# Substitutions in a nanobody modelled against a thioredoxin family protein

The binder, a nanobody, covered a helix, neighboring strands and nearby loops on a thioredoxin family protein from a Thermoleophilia bacterium. All structures and outcomes here came from computation, and no affinity was measured.

Target sequence: MTSLAPTHTSAPTHTSTETRTATPLLLLFGSKTSGQARRLDGFVAHVVQRRHNHGTFRYRIVDIEDRPDLFDRFHVTDVPTLLVIDDGRVQGRLVGFHQPKAVEELLTPWLH

Starting binder: EVQLVESGGGLVQAGGSLRLSCVASGILFQLNNNAWYRQPPGNERDWVATISKLIEIKADSVKGRFTVSRDNAKNTLYLQMNSLEPEDTATYYCWDDYSLIWGQGTLVTVSS

This is the structural model for those sequences.
């Protein structure tokens, strides 16, 4: 079973009854030795807990020492970097450390 | 199939301690971020604590009293609860933020 989101090629005009969208995925590209990555992880955790958003995103952390191949695959050169993946595509990207407001702004299209 | 099974709840006097466990099957906790939530009687489910590869963070109301941890070899999430207060009475739920699955909960009752 795959969790692929529907493509944009056929669905946008008829979204309410025929289209199922996969839950968006947050990927935090980080490092165990980065204080900035730890802080950004905490900001994501707090943003998604408000207003019953705990189920709005799937969330995973990609550590550079564990999966350098994923850094290459997603063209991530900075730690931390937060990606929003929806419909099988990167729909948002926050490069580097940012305060909670920037995290919230990135996620706003999906937040309740 | 993903399942999360909580245990360790019970009746305890104020000032006491309990350790809750959540055993996962169908996923590996070490790949994901995990949380404890609690639902006091007649109230909504509230966030308690989160653990990831990078951080442990806790709600202000439990800081200094509760610790979240995991044992990757046993695929088990823990909540160590110390200095329990009657306000900690709730059903405690295990959460995995990648599979988006809840456990069935374990009841903690703190008597005065």
């Amino acid at each position: 079973m795959t969790s692929l989101a529907p493509t944009h090629t056929s669905a946008p005009t008829h979204t309410s009854t025929e289209t199922r969208t996969a839950t968006p995925l947050l990927l935090l590209f980080g490092s165990k030795t980065s204080g900035q990555a730890r802080r950004l992880d905490g900001f994501v955790a707090h943003v998604v807990q408000r207003r019953h958003n705990h189920g709005t995103f799937r969330y995973r952390i990609v550590d550079i020492e564990d999966r350098p191949d994923l850094f290459d695959r997603f063209h991530v050169t900075d730690v931390p970097t937060l990606l929003v993946i929806d419909d099988g595509r990167v729909q948002g990207r926050l490069v580097g450390f940012h305060q909670p407001k920037a995290v919230e702004e990135l996620l706003t299209p999906w937040l309740h | 199939e993903v399942q999360l099974v909580e245990s360790g709840g019970g009746l305890v006097q104020a000032g006491g301690s309990l350790r809750l466990s959540c055993v996962a099957s169908g996923i590996l906790f070490q790949l994901n971020n995990n949380a404890w939530y609690r639902q006091p009687p007649g109230n909504e489910r509230d966030w308690v604590a989160t653990i990831s590869k990078l951080i442990e963070i806790k709600a202000d109301s439990v800081k200094g009293r509760f610790t979240v941890s995991r044992d990757n070899a046993k695929n088990t999430l823990y909540l160590q609860m110390n200095s329990l207060e009657p306000e900690d009475t709730a059903t405690y739920y295990c959460w995995d933020d990648y599979s988006l699955i809840w456990g069935q909960g374990t009841l903690v009752t703190v008597s005065s």

Numbering runs sequentially along each chain. Names such as D41 denote target residues, while binder residues are given by position. Initially, CDR2 lay against the helix carrying R38, D41 and H46, CDR1 and CDR3 met the strand from R58 to R60, and the framework touched H46, Q49 and H54. Each mutant was built on and compared with the reference, the best design so far, which changed only where stated.

## Mutant 1: L to G at position 31, I to M at 55, I to E at 57

The calculation strongly disfavored this mutant. The binder docked differently, and the CDR2 contacts of position 55 with R38 and D41, and of position 57 with H46, disappeared. The new glutamate only grazed T9.

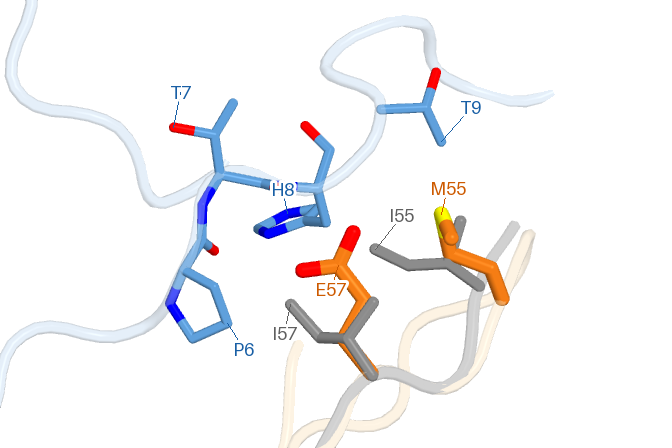
Substitutions at positions 55 and 57 near target H8 and T9, with the old binder overlaid on the new pose (old side chains gray, new orange, target blue). Dashes in these pictures mark polar contacts in a single prediction; the discussion ignores those that don't recur across predictions.

## Mutant 2: I to M at position 55, D to A at 97, Y to A at 98

Together these were expected to hurt considerably. Methionine kept the helix contacts, and position 97 its backbone hydrogen bond to Y59. Removing the CDR3 tyrosine, however, gave up L25 and R58, leaving only R60.

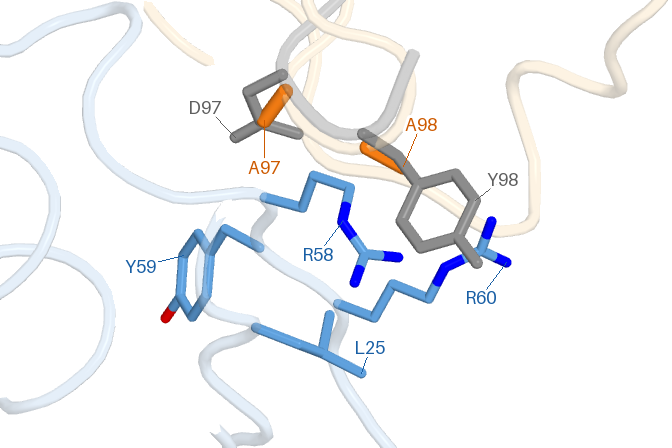
Alanines at positions 97 and 98 beside target R58, Y59 and R60.

## Mutant 3: N to G at position 32, S to G at 52, I to V at 57

This combination was heavily disfavored, and no reliable pose emerged. The glycines removed side chains that had hydrogen-bonded to R60 and D41, and may also have loosened CDR1 and CDR2.

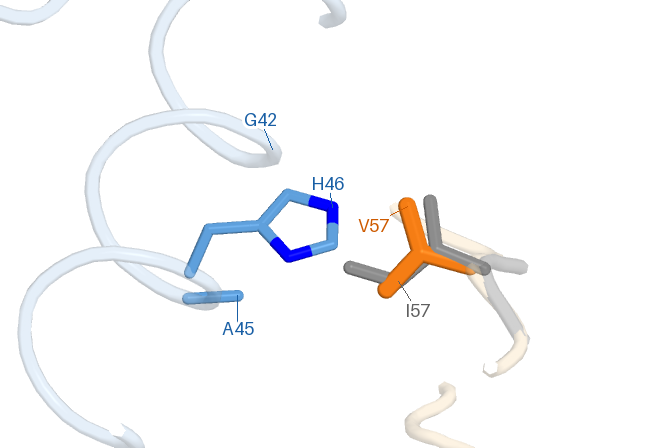
Valine at position 57 near target A45 and H46, overlaid on the reference pose.

## Mutant 4: S to L at position 52, L to E at 54, L to Y at 100

A large loss was predicted, with uncertain docking. Leucine could not replace the serine's hydrogen bond to D41, and glutamate plausibly suited neither that nearby acid nor the nonpolar A37 and I61.

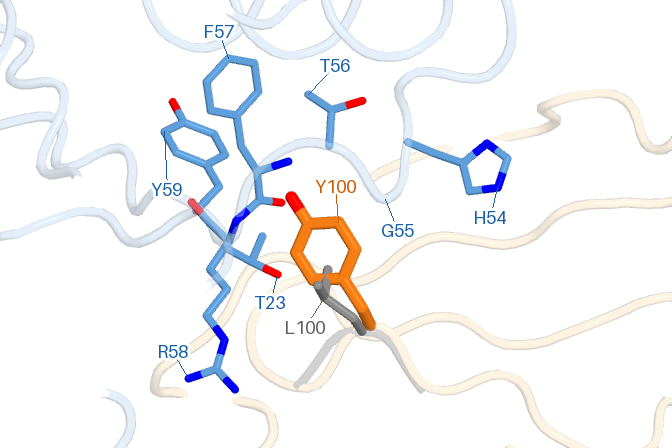
Tyrosine at position 100 near target T23 and R58, overlaid on the reference pose.

## Mutant 5: Q to K at position 30, Y to A at 98

The pair was expected to hurt badly. Position 30 had made no stable contact, whereas the tyrosine had rested on L25, R58 and R60. Without a dependable pose, the cause remained uncertain.

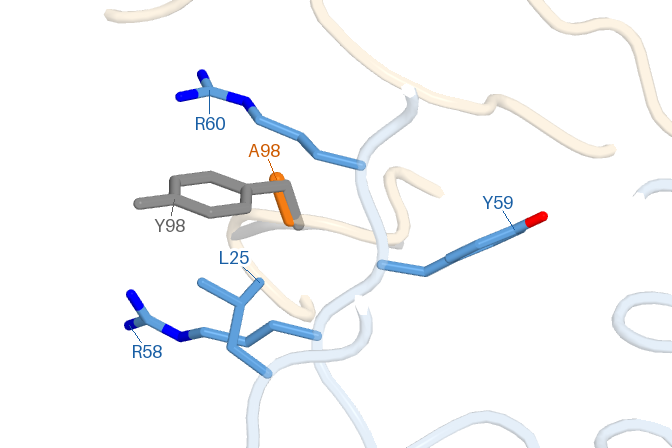
Alanine at position 98 near target R58 and R60, overlaid on the reference pose.

## Mutant 6: Y to W at position 98, L to R at 100

The calculation weighed heavily against these substitutions. Tryptophan retained the tyrosine's contacts, and arginine hydrogen-bonded to T23 and G55. The arginine's charge sat close to R58, however, and position 97 lost its backbone bond to Y59; either may have contributed.

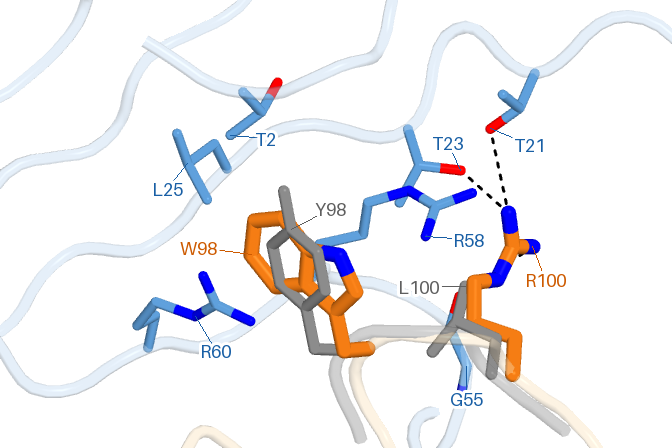
Tryptophan at position 98 and arginine at 100 near target T23, L25 and R58.

## Mutant 7: Y to A at position 98, L to K at 100

This mutant was also strongly disfavored, and could not be placed confidently. It removed the CDR3 ring and introduced a positive charge where leucine had touched R58, possibly causing repulsion.

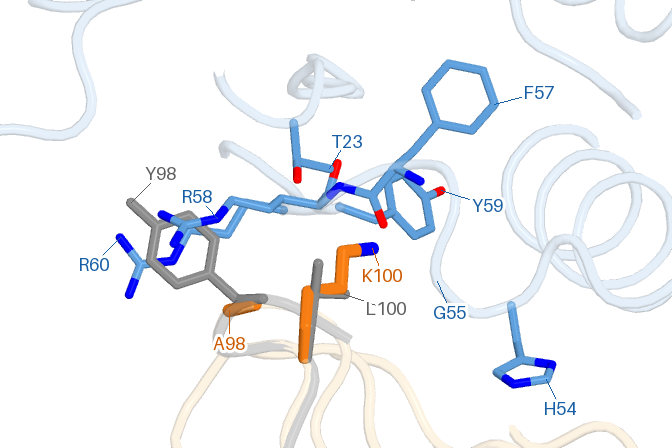
Alanine at position 98 and lysine at 100 near target R58, overlaid on the reference pose.

## Mutant 8: L to D at position 31, S to R at 52

These changes were expected to hurt greatly, and no convincing complex formed. Although their charges complemented R60 and D41, arginine may have been too long for the serine's place against the helix.

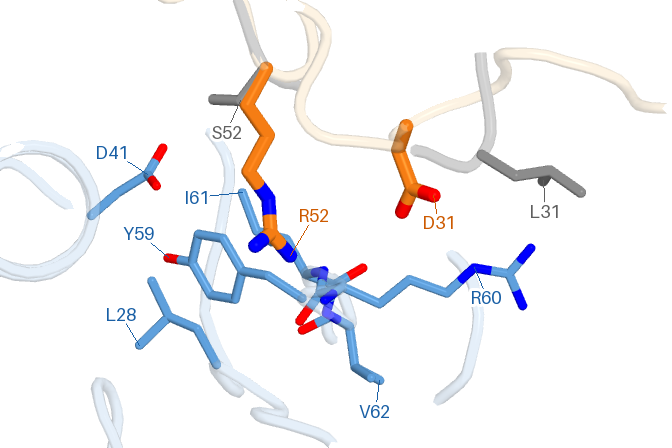
Aspartate at position 31 and arginine at 52 near target D41 and R60, overlaid on the reference pose.

## Mutant 9: N to I at position 33, S to A at 52, W to F at 95

The prediction was much poorer. The pose shifted, although isoleucine still met Y59 and phenylalanine still met H54. Alanine, lacking a hydroxyl, lost the hydrogen bond to D41, and position 32 lost its bond to R60.

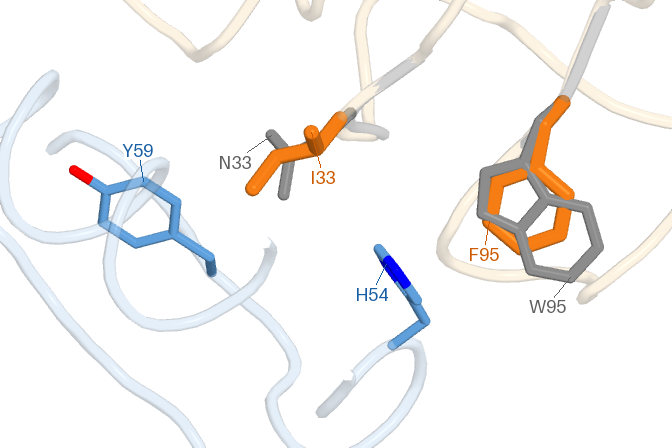
Isoleucine at position 33 and phenylalanine at 95 beside target Y59 and H54, with the old binder overlaid on the new pose.

## Mutant 10: S to L at position 52, L to D at 54

Both together were sharply disfavored, leaving the pose unresolved. As in mutant 4, the partner of D41 was removed and an acid introduced nearby, so their effects could not be separated.

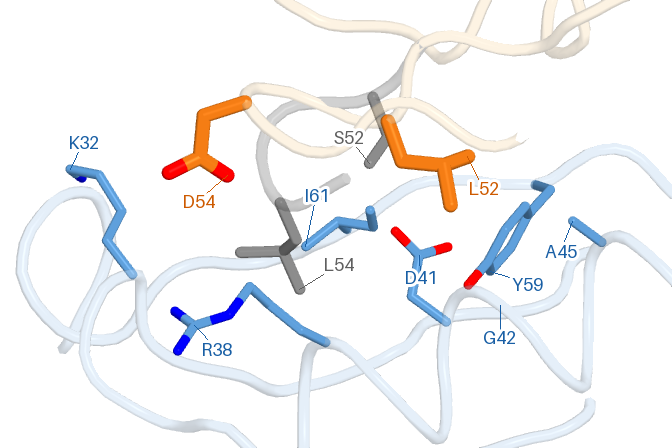
Leucine at position 52 and aspartate at 54 near target D41 and I61, overlaid on the reference pose.

## Mutant 11: Q to K at position 30, L to F at 54, D to A at 97

This combination was expected to help, and became the reference. Phenylalanine kept the leucine's contacts and reached L28, G30, S31 and D63, suggesting that it filled the space between helix and strands better. Alanine preserved the backbone bond to Y59, lysine merely brushed R60, and position 32 switched its hydrogen bond from R60 to the I61 backbone. No substitution was tested alone.

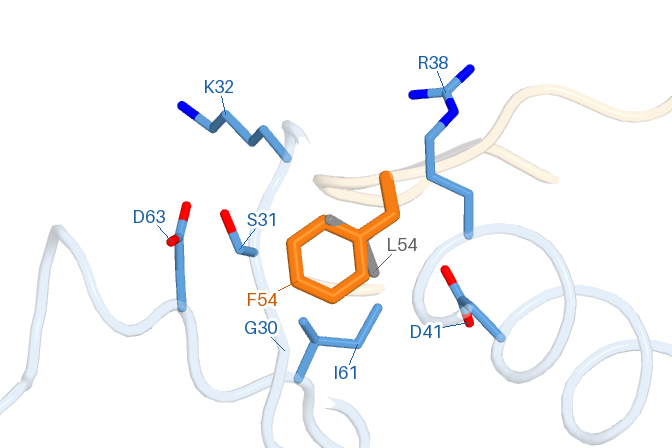
Phenylalanine at position 54 among target G30, S31, K32, R38, D41, I61 and D63.

## Mutant 12: F to N at position 54, A to D at 97

The calculation strongly disfavored this pair and found no trustworthy pose. Aspartate had been tolerated at position 97 in the starting binder, so replacing the broad ring with a small polar group was the likelier cause.

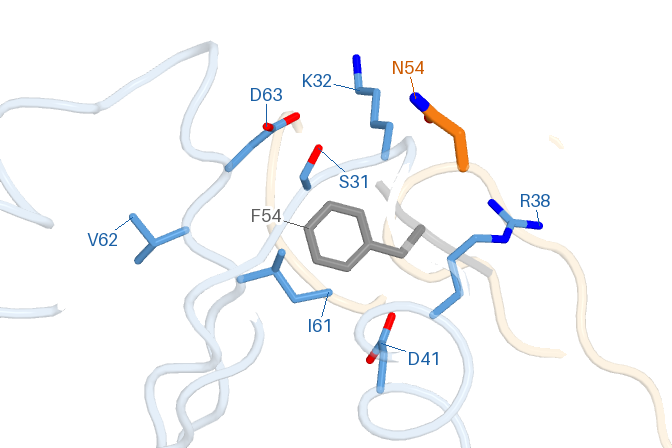
Asparagine at position 54 near target K32, D41 and I61, overlaid on the reference pose.

## Mutant 13: N to L at position 33, Y to A at 98

This mutant was favored and was carried forward as the reference. Leucine extended the CDR1 contact from Y59 to the nonpolar I61. Alanine gave up the tyrosine's contacts but formed a backbone hydrogen bond with Y59, while lysine at position 53 gained a salt bridge to D63. The same alanine had appeared in disfavored mutants, so its value probably depended on the surrounding residues.

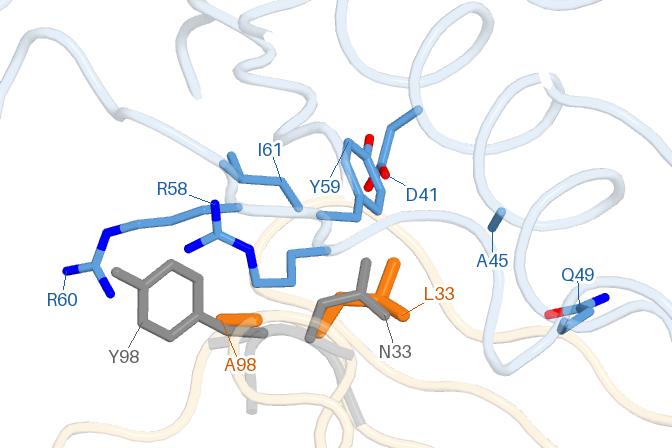
Leucine at position 33 and alanine at 98 near target Y59, R60 and I61.

## Mutant 14: S to T at position 52, F to L at 54

These conservative changes were expected to hurt substantially. Threonine kept the bond to D41, but leucine lost G30, S31 and R38, and the salt bridge to D63 disappeared. Poorer filling at position 54 was a plausible explanation.

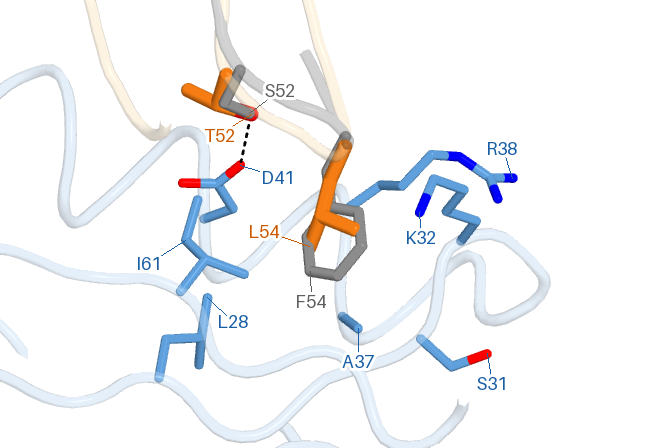
Threonine at position 52 and leucine at 54 near target K32, D41 and I61.

## Mutant 15: N to Q at position 32, L to Y at 100

The outcome was markedly unfavorable, with no secure pose. Asparagine had hydrogen-bonded to the I61 backbone, and leucine had nestled against T23, G55, F57 and R58. Either larger replacement may have fitted poorly.

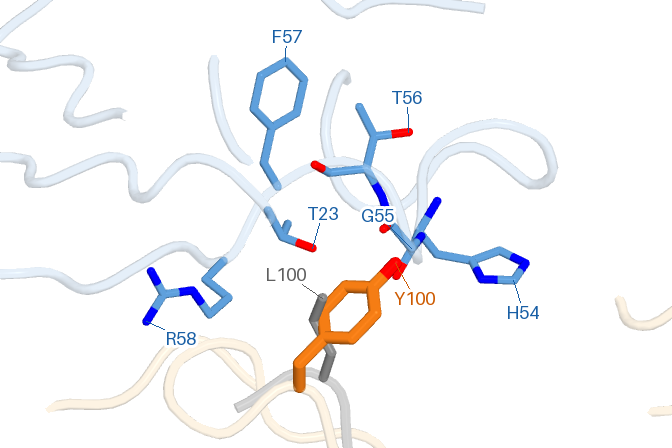
Tyrosine at position 100 near target T23, F57 and R58, overlaid on the reference pose.

## Mutant 16: S to R at position 52, K to T at 53, I to R at 57

The calculation strongly disfavored these CDR2 substitutions. Arginine at position 52 formed a salt bridge with D41, but the pose moved. Position 53 lost its bridges to D63 and D66, and position 57 left H46.

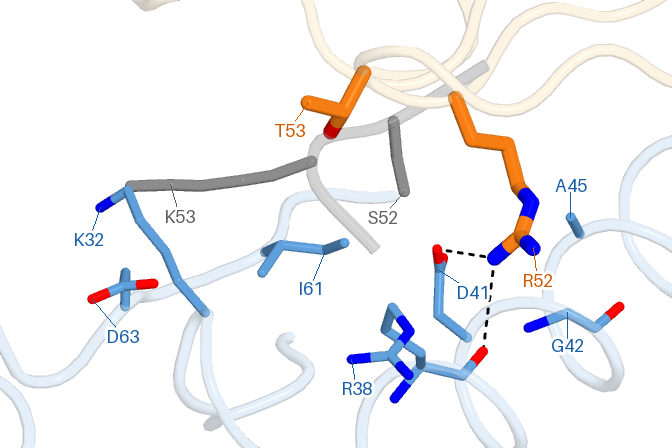
Arginine at position 52 and threonine at 53 near target D41 and D63.

## Mutant 17: N to D at position 32, F to W at 54, I to L at 55

This set was expected to hurt, though less severely. Tryptophan added hydrogen bonds to R38 and D63, and aspartate paired with R60. Those gains apparently failed to offset the lost bonds from position 32 to I61, 53 to D63 and 98 to Y59. Leucine retained only D41.

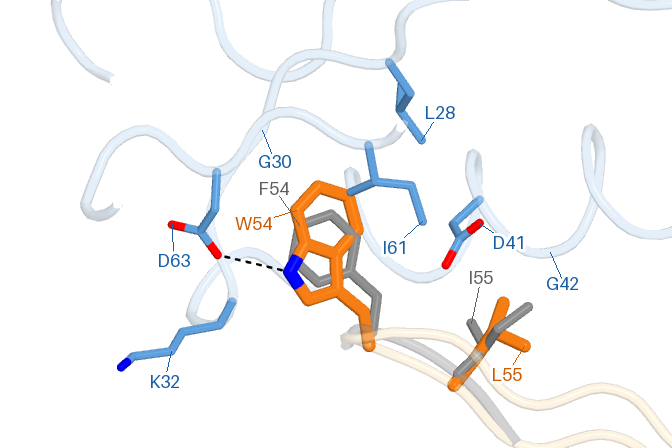
Tryptophan at position 54 and leucine at 55 near target D41, I61 and D63.

## Mutant 18: S to P at position 52, F to L at 54

A steep decline was predicted, and docking was unreliable. Proline lacked a hydroxyl for D41 and may have distorted CDR2, while leucine again reduced the bulk at position 54.

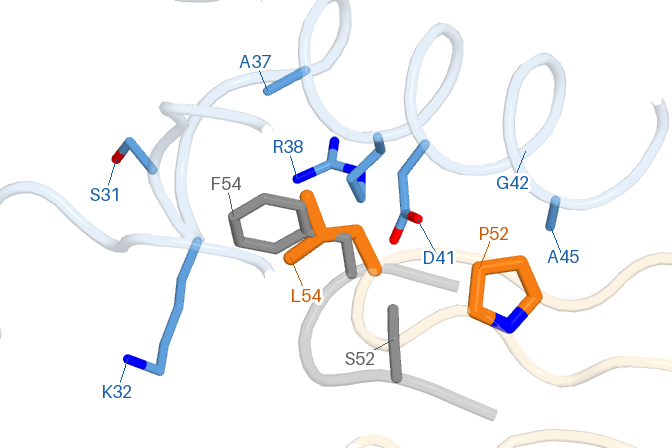
Proline at position 52 and leucine at 54 near target R38 and D41, overlaid on the reference pose.

## Mutant 19: N to S at position 32, I to M at 55

The calculation was essentially indifferent, and the reference stayed. Methionine still lay against R38 and D41. Serine lost the hydrogen bond to I61, but the backbone at position 31 formed one instead, perhaps compensating.

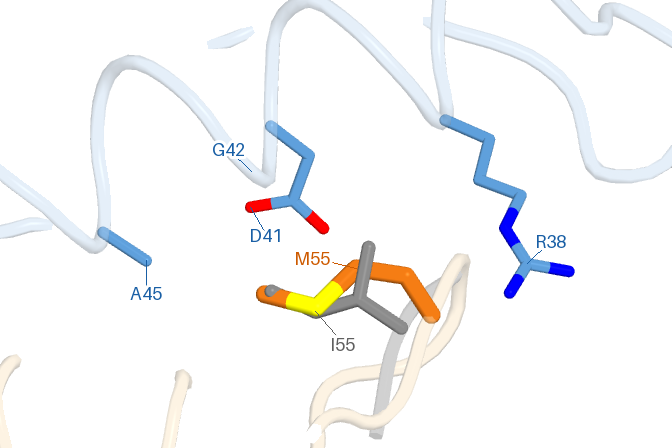
Methionine at position 55 near target R38, D41 and G42.

## The final design and the target's preferences

Mutant 13 was the best overall, strongly favored over the start and confidently modelled. It carried Q to K at position 30, N to L at 33, L to F at 54, D to A at 97 and Y to A at 98.

Final binder: EVQLVESGGGLVQAGGSLRLSCVASGILFKLNLNAWYRQPPGNERDWVATISKFIEIKADSVKGRFTVSRDNAKNTLYLQMNSLEPEDTATYYCWDAASLIWGQGTLVTVSS

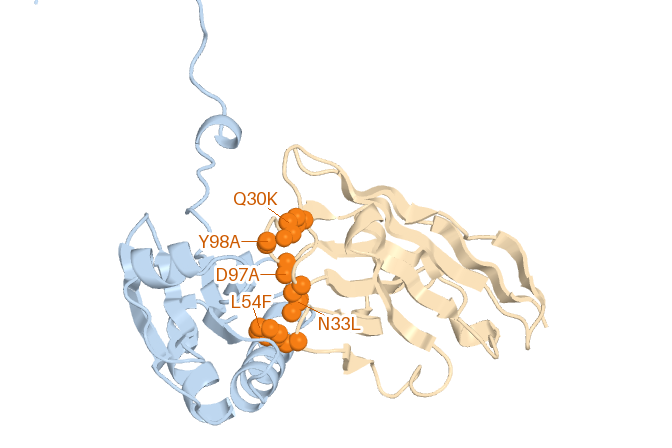
The final complex, with the target pale blue, the binder pale orange and substituted side chains as orange spheres.

Because substitutions always came in groups, individual preferences remained inferences. In CDR2, the predictions favored phenylalanine at position 54 between helix and strands, serine at 52 for D41, lysine at 53 for D63 and D66, and nonpolar side chains at 55 and 57 along the helix. On the strand, they favored leucine at 33, leucine at 100, and backbone hydrogen bonds to Y59 and I61, with alanine sufficient at 97 and 98 in this setting. Aromatic residues at 37, 47, 95 and 102 covered Q49 and H54, and glutamate at 44 paired with R51.

The predictions disfavored mutants that replaced the serine at 52, put smaller or acidic residues at 54, charged position 57, or placed tyrosine or a positive charge at 100. A new salt bridge was no assurance of improvement when existing bonds were lost.